A phenylalanine, next in sequence to an arginine, marks one end of a largely helical site on a DUF6596 domain-containing protein from Micrococcales, the target of an 89-residue minibinder. All structures and binding outcomes here come from computation, and none has been measured.

Target (possibly one domain of the protein): MLVAELLGDEPEAWGLAALLTFAQSRAPARASEPWPPIQEQDTALWDSRLIRQAEAFLHRAHRLGAPLGRFQLEAAIQSVHGDRKRTGRLDTGRLLQLYDGLIAVAPTQGAVAARAAVLAADK

Starting binder: SSHEELLKVFKVHVKILEKYAKNHPDDKEMTEIVKGMAAIYEKAEKEMKSKDGDDKKINELLAQLLKLFLKFYRTYDFPEVLAESEADV

Co-folded model of the target and the binder:
Amino acid sequence: MLVAELLGDEPEAWGLAALLTFAQSRAPARASEPWPPIQEQDTALWDSRLIRQAEAFLHRAHRLGAPLGRFQLEAAIQSVHGDRKRTGRLDTGRLLQLYDGLIAVAPTQGAVAARAAVLAADK
Amino acid sequence: SSHEELLKVFKVHVKILEKYAKNHPDDKEMTEIVKGMAAIYEKAEKEMKSKDGDDKKINELLAQLLKLFLKFYRTYDFPEVLAESEADV
């Protein structure tokens, strides 16, 4: 029995569970201080099992429907980064689309700064 | 198991939020939320370690803990999620 069965129709709760799990999947890459920005991290240090679990949580959020909230958008951004472990490439176009959506829902200084960092990284 | 993996994730994040709350000592609401998270995590950990641990009770505790995480992040922006390369939280 999964946590979602107890949370009912709260897609943002599943989005947050995904977000926290994505963050934990990269903990080994943050073992040294200072640690590198996510785009510069060695994906060999990322935990594939936790990435898959986070994606499953995010998928459950999407199946519950409704417009995407802040936490689902943040988790989707993490999923795009996680795909780099599988593909070796970062889908910058998708990332910018998700940040545009995030800023529309939650126009925080952090989200705006993060979007600017994605643009500045230029492939 | 799913419960063990999720509890490990939640444990790490409770520790992060405890550190964050120590840097904001004047915010009593933040401190209360984080204390509540720790209490629920400890109960879930004890129930999971019990030979007769009840999966339904563990699920209820994990759901309560996730609701406190929702309350926290709806009130406070958590910089690690958005800009994990920029701040130690």
């Amino acid at each position: 029995m999964l946590v979602a069965e107890l949370l009912g129709d709260e897609p943002e709760a599943w989005g947050l569970a995904a977000l926290l799990t994505f963050a934990q999947s990269r903990a080994p890459a943050r073992a040294s201080e200072p640690w590198p920005p996510i785009q510069e991290q060695d994906t060999a240090l990322w935990d594939s099992r936790l990435i898959r679990q986070a994606e499953a949580f995010l998928h459950r959020a999407h199946r519950l429907g409704a417009p995407l909230g802040r936490f689902q958008l943040e988790a989707a951004i993490q999923s795009v980064h996680g795909d780099r472990k599988r593909t070796g490439r970062l889908d910058t176009g998708r990332l910018l689309q998700l940040y545009d959506g995030l800023i529309a829902v939650a126009p925080t200084q952090g989200a705006v700064a993060a979007r600017a960092a994605v643009l500045a990284a230029d492939k | 198991s799913s419960h063990e993996e999720l509890l490990k994730v939640f444990k790490v994040h409770v520790k992060i939020l405890e550190k964050y709350a120590k840097n904001h000592p004047d915010d009593k609401e933040m401190t209360e939320i984080v204390k509540g998270m720790a209490a629920i995590y400890e109960k879930a950990e004890k129930e999971m370690k019990s030979k007769d641990g009840d999966d339904k009770k563990i699920n209820e505790l994990l759901a309560q803990l996730l609701k406190l995480f929702l309350k926290f992040y709806r009130t406070y922006d958590f910089p690690e999620v958005l800009a994990e390369s920029e701040a130690d939280v």

Mutations are always in the binder. Each design is compared with the parent, the best design so far.

## Design 1

Binder Glu5 forms a salt bridge with target Arg49, and Tyr76 grazes target Arg70. What follows from E5Q and Y76E?

Prediction: Binding is computed to weaken. The pose shifts, Gln5 only brushes the target, and Glu76 makes a backbone hydrogen bond to Arg70. Binder Asp77 ends up near target Glu74, so repulsion may compound the lost bridge.

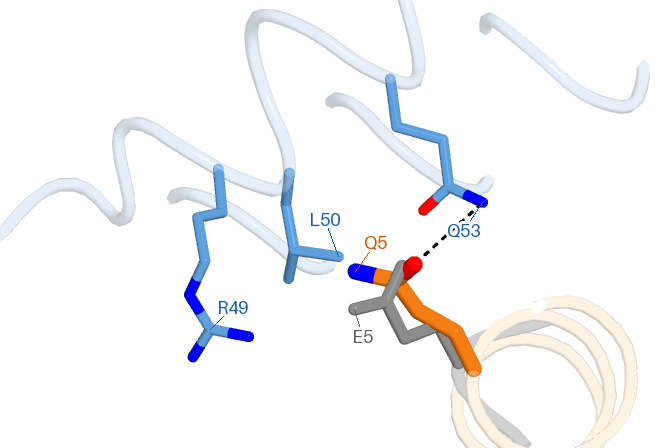
E5Q by target Arg49, Leu50 and Gln53, with the old side chain gray, the new one orange and target residues blue. Here and below, any dashes link polar atoms that lie close in one sampled model; the text goes by what most predictions agree on, which may be fewer bonds.

## Design 2

Binder Glu80 has no steady contact, while Ser85 skims target Trp35, Pro37 and Ile38. How do E80D and S85M fare?

Prediction: A large predicted loss. Asp80 remains free, and Met85 grazes target Ala23 and Arg30. The binder shifts, losing packing from Leu62 to target Val3 and from Ala63 to target Leu6, which may matter more than either local change.

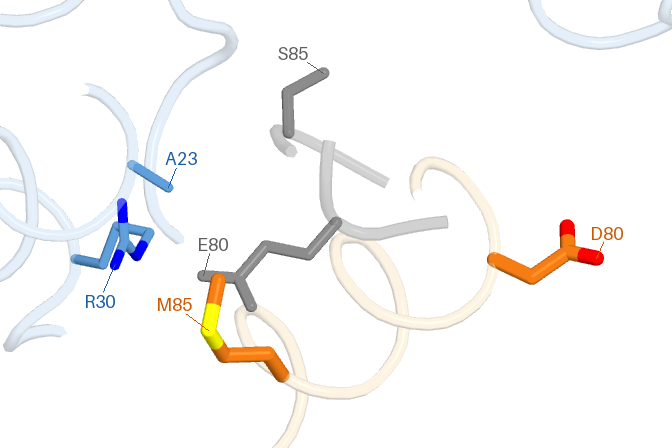
S85M and E80D with target Ala23 and Arg30, the old binder overlaid on the new pose.

## Design 3

Binder His13 rests on target Leu20, and Glu80 is free. What do H13V and E80W do?

Prediction: The modelled interaction gets weaker. Val13 hardly reaches Leu20, Trp80 finds no partner, and the pose moves. Valine may be too short here.

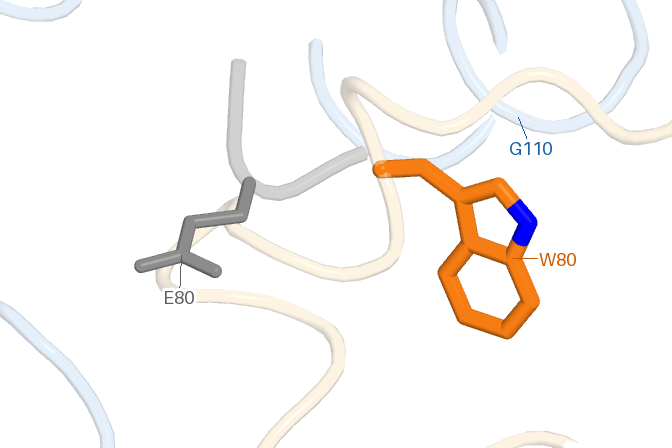
E80W with target Gly110, the old binder overlaid on the new pose.

## Design 4

Binder Val9 sits against target Leu20, Thr21 and Gln24; Leu66 covers target Leu7, Ala13, Leu16 and Ala17. What about V9L with L66N?

Prediction: Predicted binding is reduced. In a shifted pose, Leu9 loses Gln24 and Asn66 keeps only Leu7. A polar amide probably suits this hydrophobic patch poorly, though either mutation could be responsible.

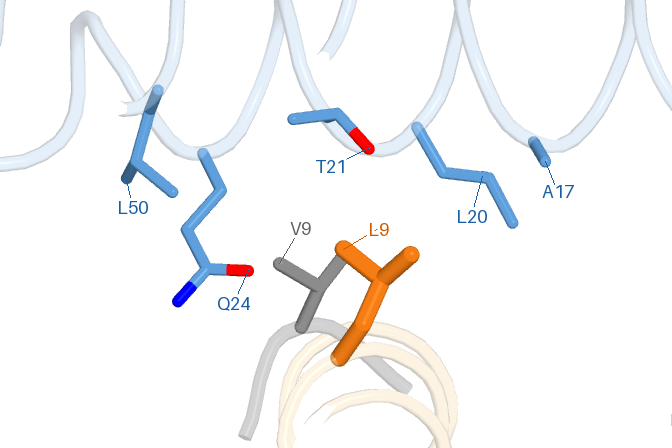
V9L with target Ala17, Leu20, Thr21, Gln24 and Leu50.

## Design 5

Binder Glu84 forms salt bridges with target Arg26 and Arg30 and a backbone hydrogen bond to Trp35; Asp88 has no steady partner. How do E84T and D88V compare?

Prediction: The pair is computed to be unfavorable. Thr84 disengages, Val88 meets Trp35, and binder Glu86 takes over both arginines as the pose shifts. That exchange apparently falls short.

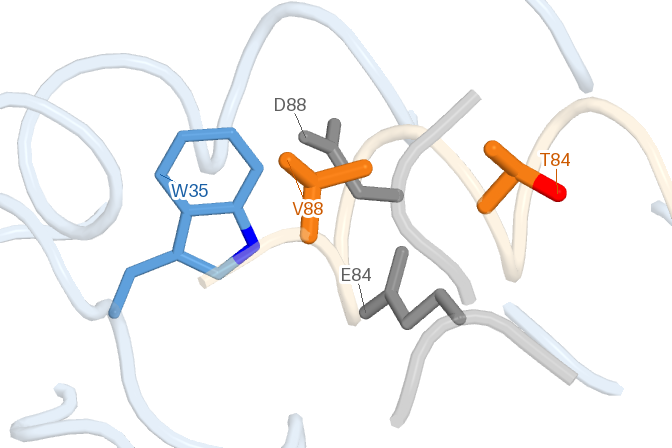
E84T and D88V with target Trp35, the old binder overlaid on the new pose.

## Design 6

Binder Phe69 lies on target Leu20. Tyr73 contacts target Leu16 and Phe71, with a backbone hydrogen bond to Arg70. What happens with F69L and Y73K?

Prediction: The modelled interaction gets much weaker, and no reliable pose emerges. Replacing a ring with a charge beside hydrophobic residues is a plausible cause.

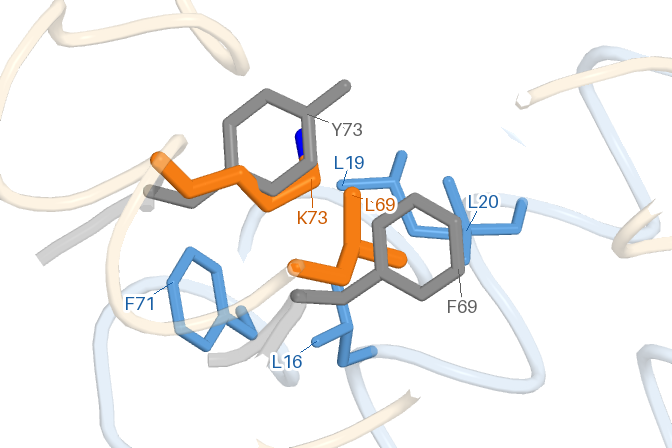
Y73K and F69L with target Leu16, Leu19, Leu20 and Phe71.

## Design 7

Binder Glu5 pairs with target Arg49, while Ala87 has no steady contact. What comes of E5W and A87W?

Prediction: A predicted loss. Trp5 spreads over target Thr21, Leu50, Gln53 and Phe57, and Trp87 skims Arg30 and Trp35. The pose shifts and binder Val9 leaves Thr21, so the bulk may displace existing packing.

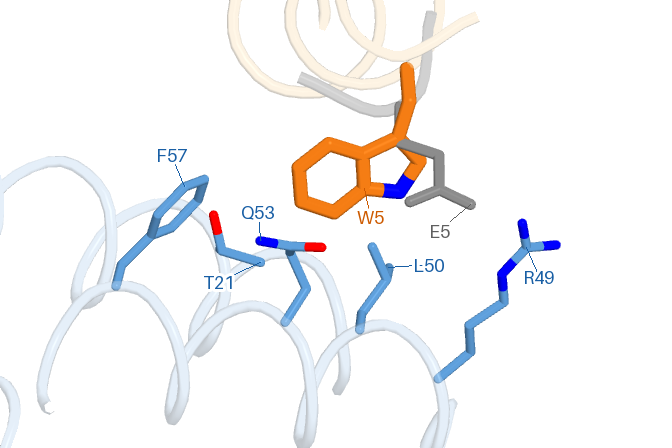
E5W with target Thr21, Arg49, Leu50, Gln53 and Phe57.

## Design 8

Binder Phe69 contacts target Leu20, and Phe78 brushes target Arg70. What is the effect of F69L and F78L?

Prediction: Predicted binding is improved, making this the parent. Neither leucine engages much, but binder Asn59, Leu70 and Leu82 gain packing on target Val3, Glu12 and Leu19, respectively. Smaller side chains may let the helices settle. Since F69L is tolerated here, Y73K is the likelier culprit in design 6.

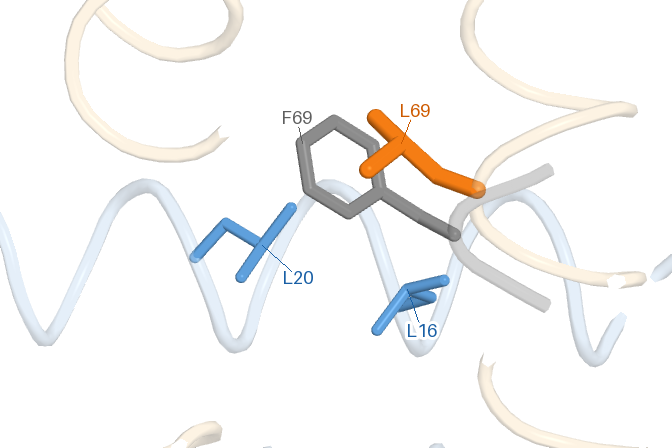
F69L with target Leu16 and Leu20.

## Design 9

Binder Asn59 hydrogen-bonds to the backbone of target Met1 and contacts Leu2 and Val3; Lys67 lies along target Leu7. How do N59S and K67S fare?

Prediction: The modelled interaction gets stronger, and both serines are carried forward. Ser59 keeps the packing without the hydrogen bond, while Ser67 scarcely touches Leu7. These contacts do not explain the gain.

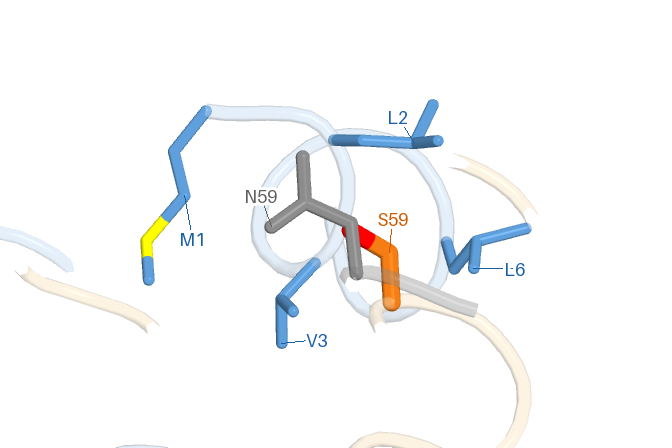
N59S with target Met1, Leu2, Val3 and Leu6.

## Design 10

Binder Ser2 is free, and Leu66 now contacts target Leu7, Ala13 and Ala17. What follows from S2A and L66I?

Prediction: This combination is computed to be unfavorable. Ala2 stays free, Ile66 loses Ala17, and binder Glu60 and Ala63 come off target Leu6, with Ala63 also leaving Leu7. Isoleucine branches nearer the backbone, which may spoil the fit.

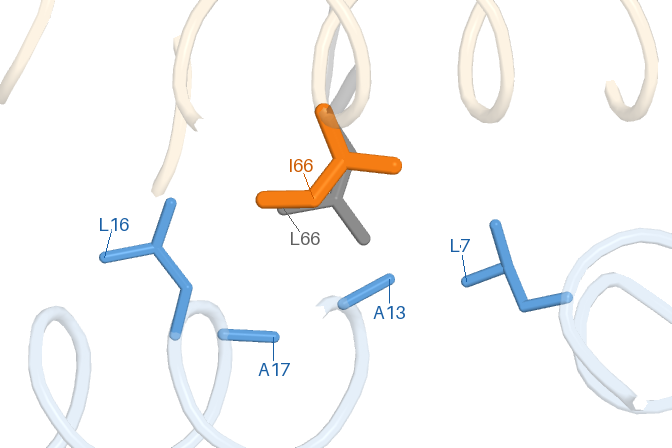
L66I with target Leu7, Ala13, Leu16 and Ala17.

## Design 11

Binder His13 meets target Leu20, and Lys56 meets target Leu2. What do H13S and K56M do?

Prediction: Predicted binding is reduced. Met56 holds on to Leu2, but Ser13 only grazes Leu20 and Gln24. As with valine, shortening position 13 probably leaves Leu20 less covered.

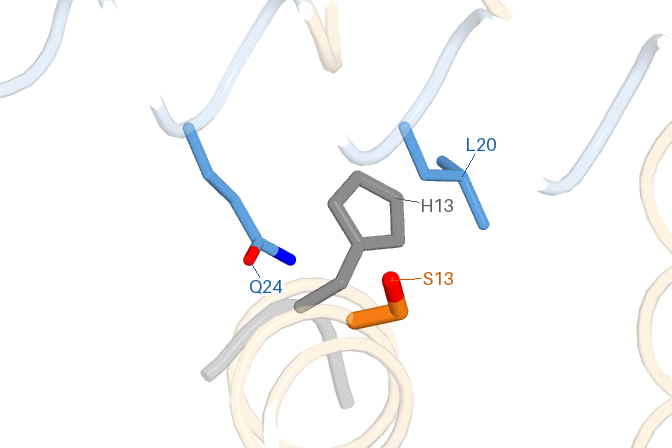
H13S with target Leu20 and Gln24.

## Design 12

Binder Val9 contacts target Leu20, Thr21 and Gln24, while Tyr73 engages target Leu16, Arg70 and Phe71. What about V9T with Y73W?

Prediction: The predicted loss is large. Trp73 preserves the tyrosine's contacts, whereas Thr9 retains only Leu20. This suggests that a hydroxyl is a poor substitute for valine's methyl, although tryptophan's bulk may contribute.

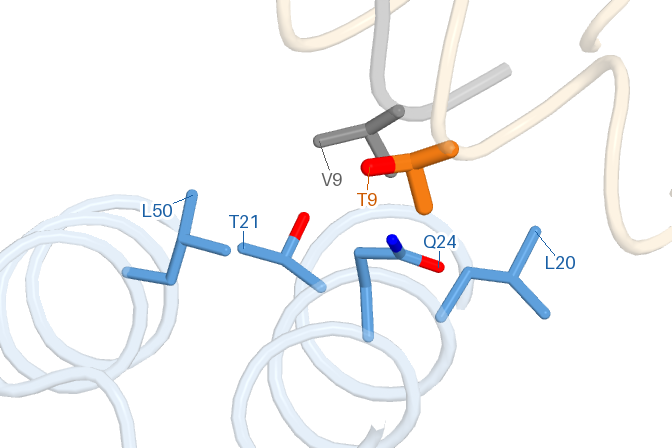
V9T with target Leu20, Thr21, Gln24 and Leu50.

## Design 13

Binder Ala63 nestles against target Leu6 and Leu7; Ala83 has no steady partner. How do A63L and A83T compare?

Prediction: Predicted binding is essentially unchanged, and the parent stays. Thr83 hydrogen-bonds to target Arg26, but Leu63 and binder Leu66 both lose Leu7. The gains and losses may cancel.

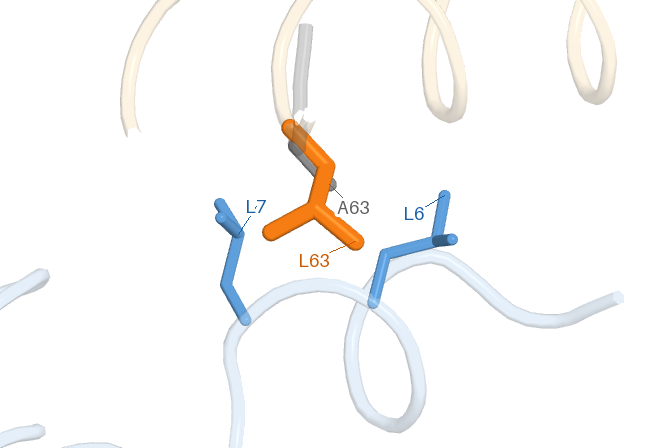
A63L with target Leu6 and Leu7.

## Design 14

Binder Val9 sits on target Leu20, Thr21 and Gln24, and Ser85 is now free. What happens with V9H and S85V?

Prediction: The pair is computed to be strongly unfavorable, with no trustworthy pose. A polar ring probably fits badly where compact valine sat, though S85V is not tested separately.

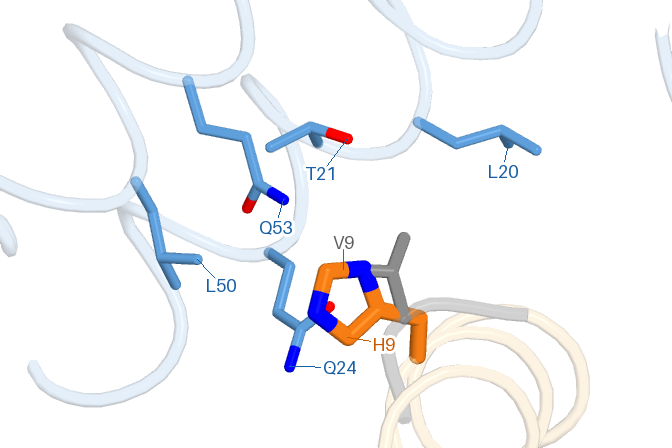
V9H with target Leu20, Thr21, Gln24, Leu50 and Gln53.

## Design 15

Binder Leu70 contacts target Glu12, Ala13, Leu16 and Phe71, sharing the last two with Tyr73. What comes of L70Q and Y73E?

Prediction: Predicted binding is sharply reduced, and the binder cannot be placed with confidence. Both mutations likely strip hydrophobic cover from Leu16 and Phe71.

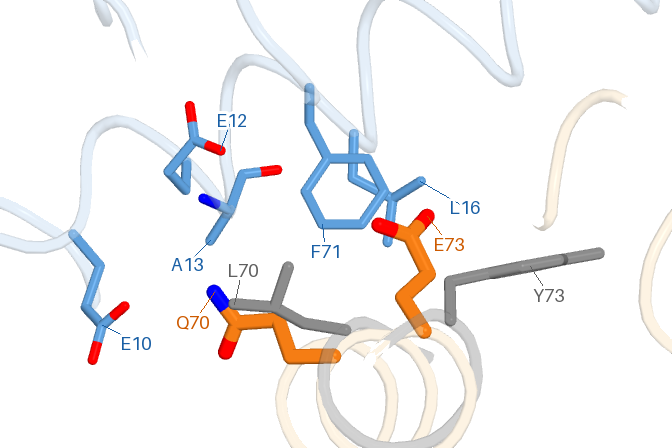
Y73E and L70Q with target Glu10, Glu12, Ala13, Leu16 and Phe71, the variant overlaid on the parent's pose.

## Design 16

Binder Ser2 has no steady contact, and Glu60 leans on target Leu6. What is the effect of S2I and E60I?

Prediction: A predicted gain, and a new parent. Ile2 reaches target Met1, Trp14 and Phe57, while Ile60 keeps Leu6. Extra hydrophobic burial probably helps. Binder Glu5 trades its salt bridge for packing on target Gln53, so that bridge appears dispensable.

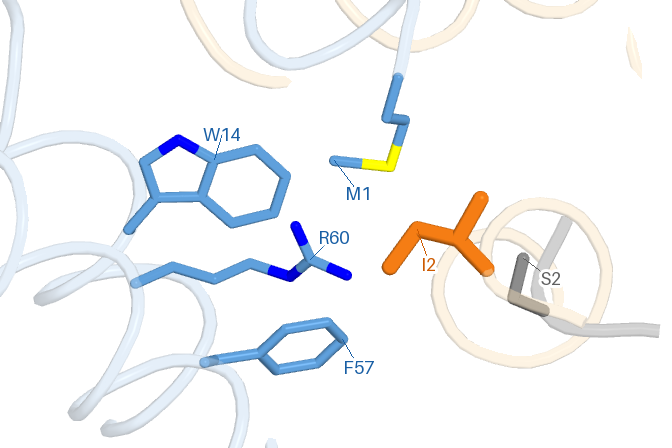
S2I with target Met1, Trp14, Phe57 and Arg60.

## Design 17

Binder Asp77 now only brushes target Arg70, and Glu84 skims target Arg30 and Trp35. How do D77A and E84Q fare?

Prediction: The modelled interaction gets weaker. Neither replacement holds a steady contact. The acids may have offered longer-range attraction to the arginines.

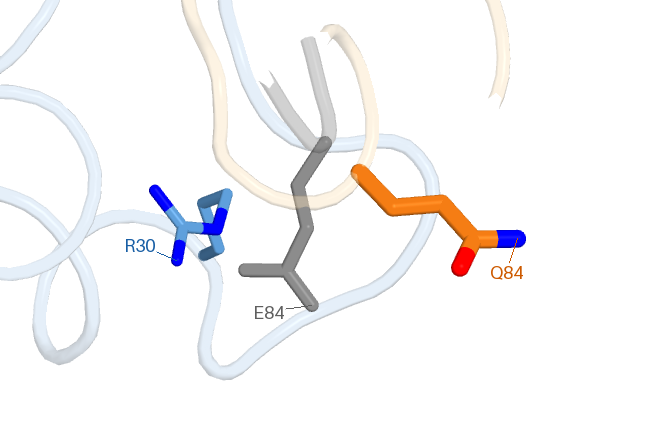
E84Q with target Arg30.

## What the target wants

The best is design 16, carrying S2I, N59S, E60I, K67S, F69L and F78L, with a confidently modelled interface and a large predicted gain over the start.

Final binder: SIHEELLKVFKVHVKILEKYAKNHPDDKEMTEIVKGMAAIYEKAEKEMKSKDGDDKKISILLAQLLSLLLKFYRTYDLPEVLAESEADV

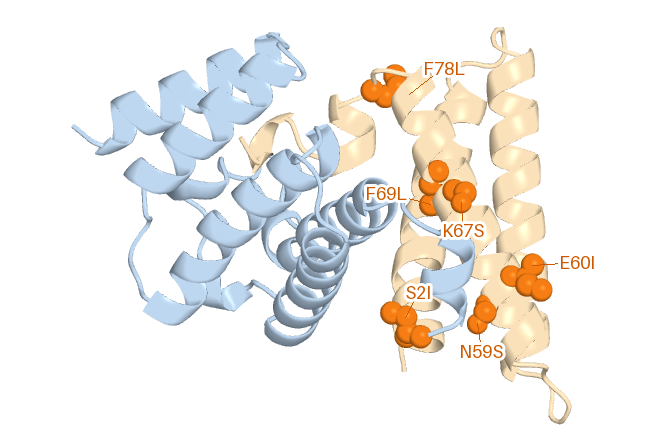
The final complex, target pale blue and binder pale orange, with side chains that differ from the start as orange spheres.

The predictions favor hydrophobic packing from the binder's first and third helices, though paired mutations make each assignment an inference. On the first, they favor isoleucine at position 2 against target Trp14 and Phe57, valine at 9 against Leu20, Thr21 and Gln24, and a side chain with histidine's reach at 13. On the third, they favor isoleucine at 60 on target Leu6, leucine at 66 by Leu7, and leucine at 70 with tyrosine at 73 over Leu16 and Phe71.

Smaller side chains suit binder positions 59, 67, 69 and 78, and the acids at 5, 77 and 84 seem worth keeping. The predictions argue against polar replacements at 9, 66 and 70, either charge at 73, and tryptophans that add contacts while shifting the pose.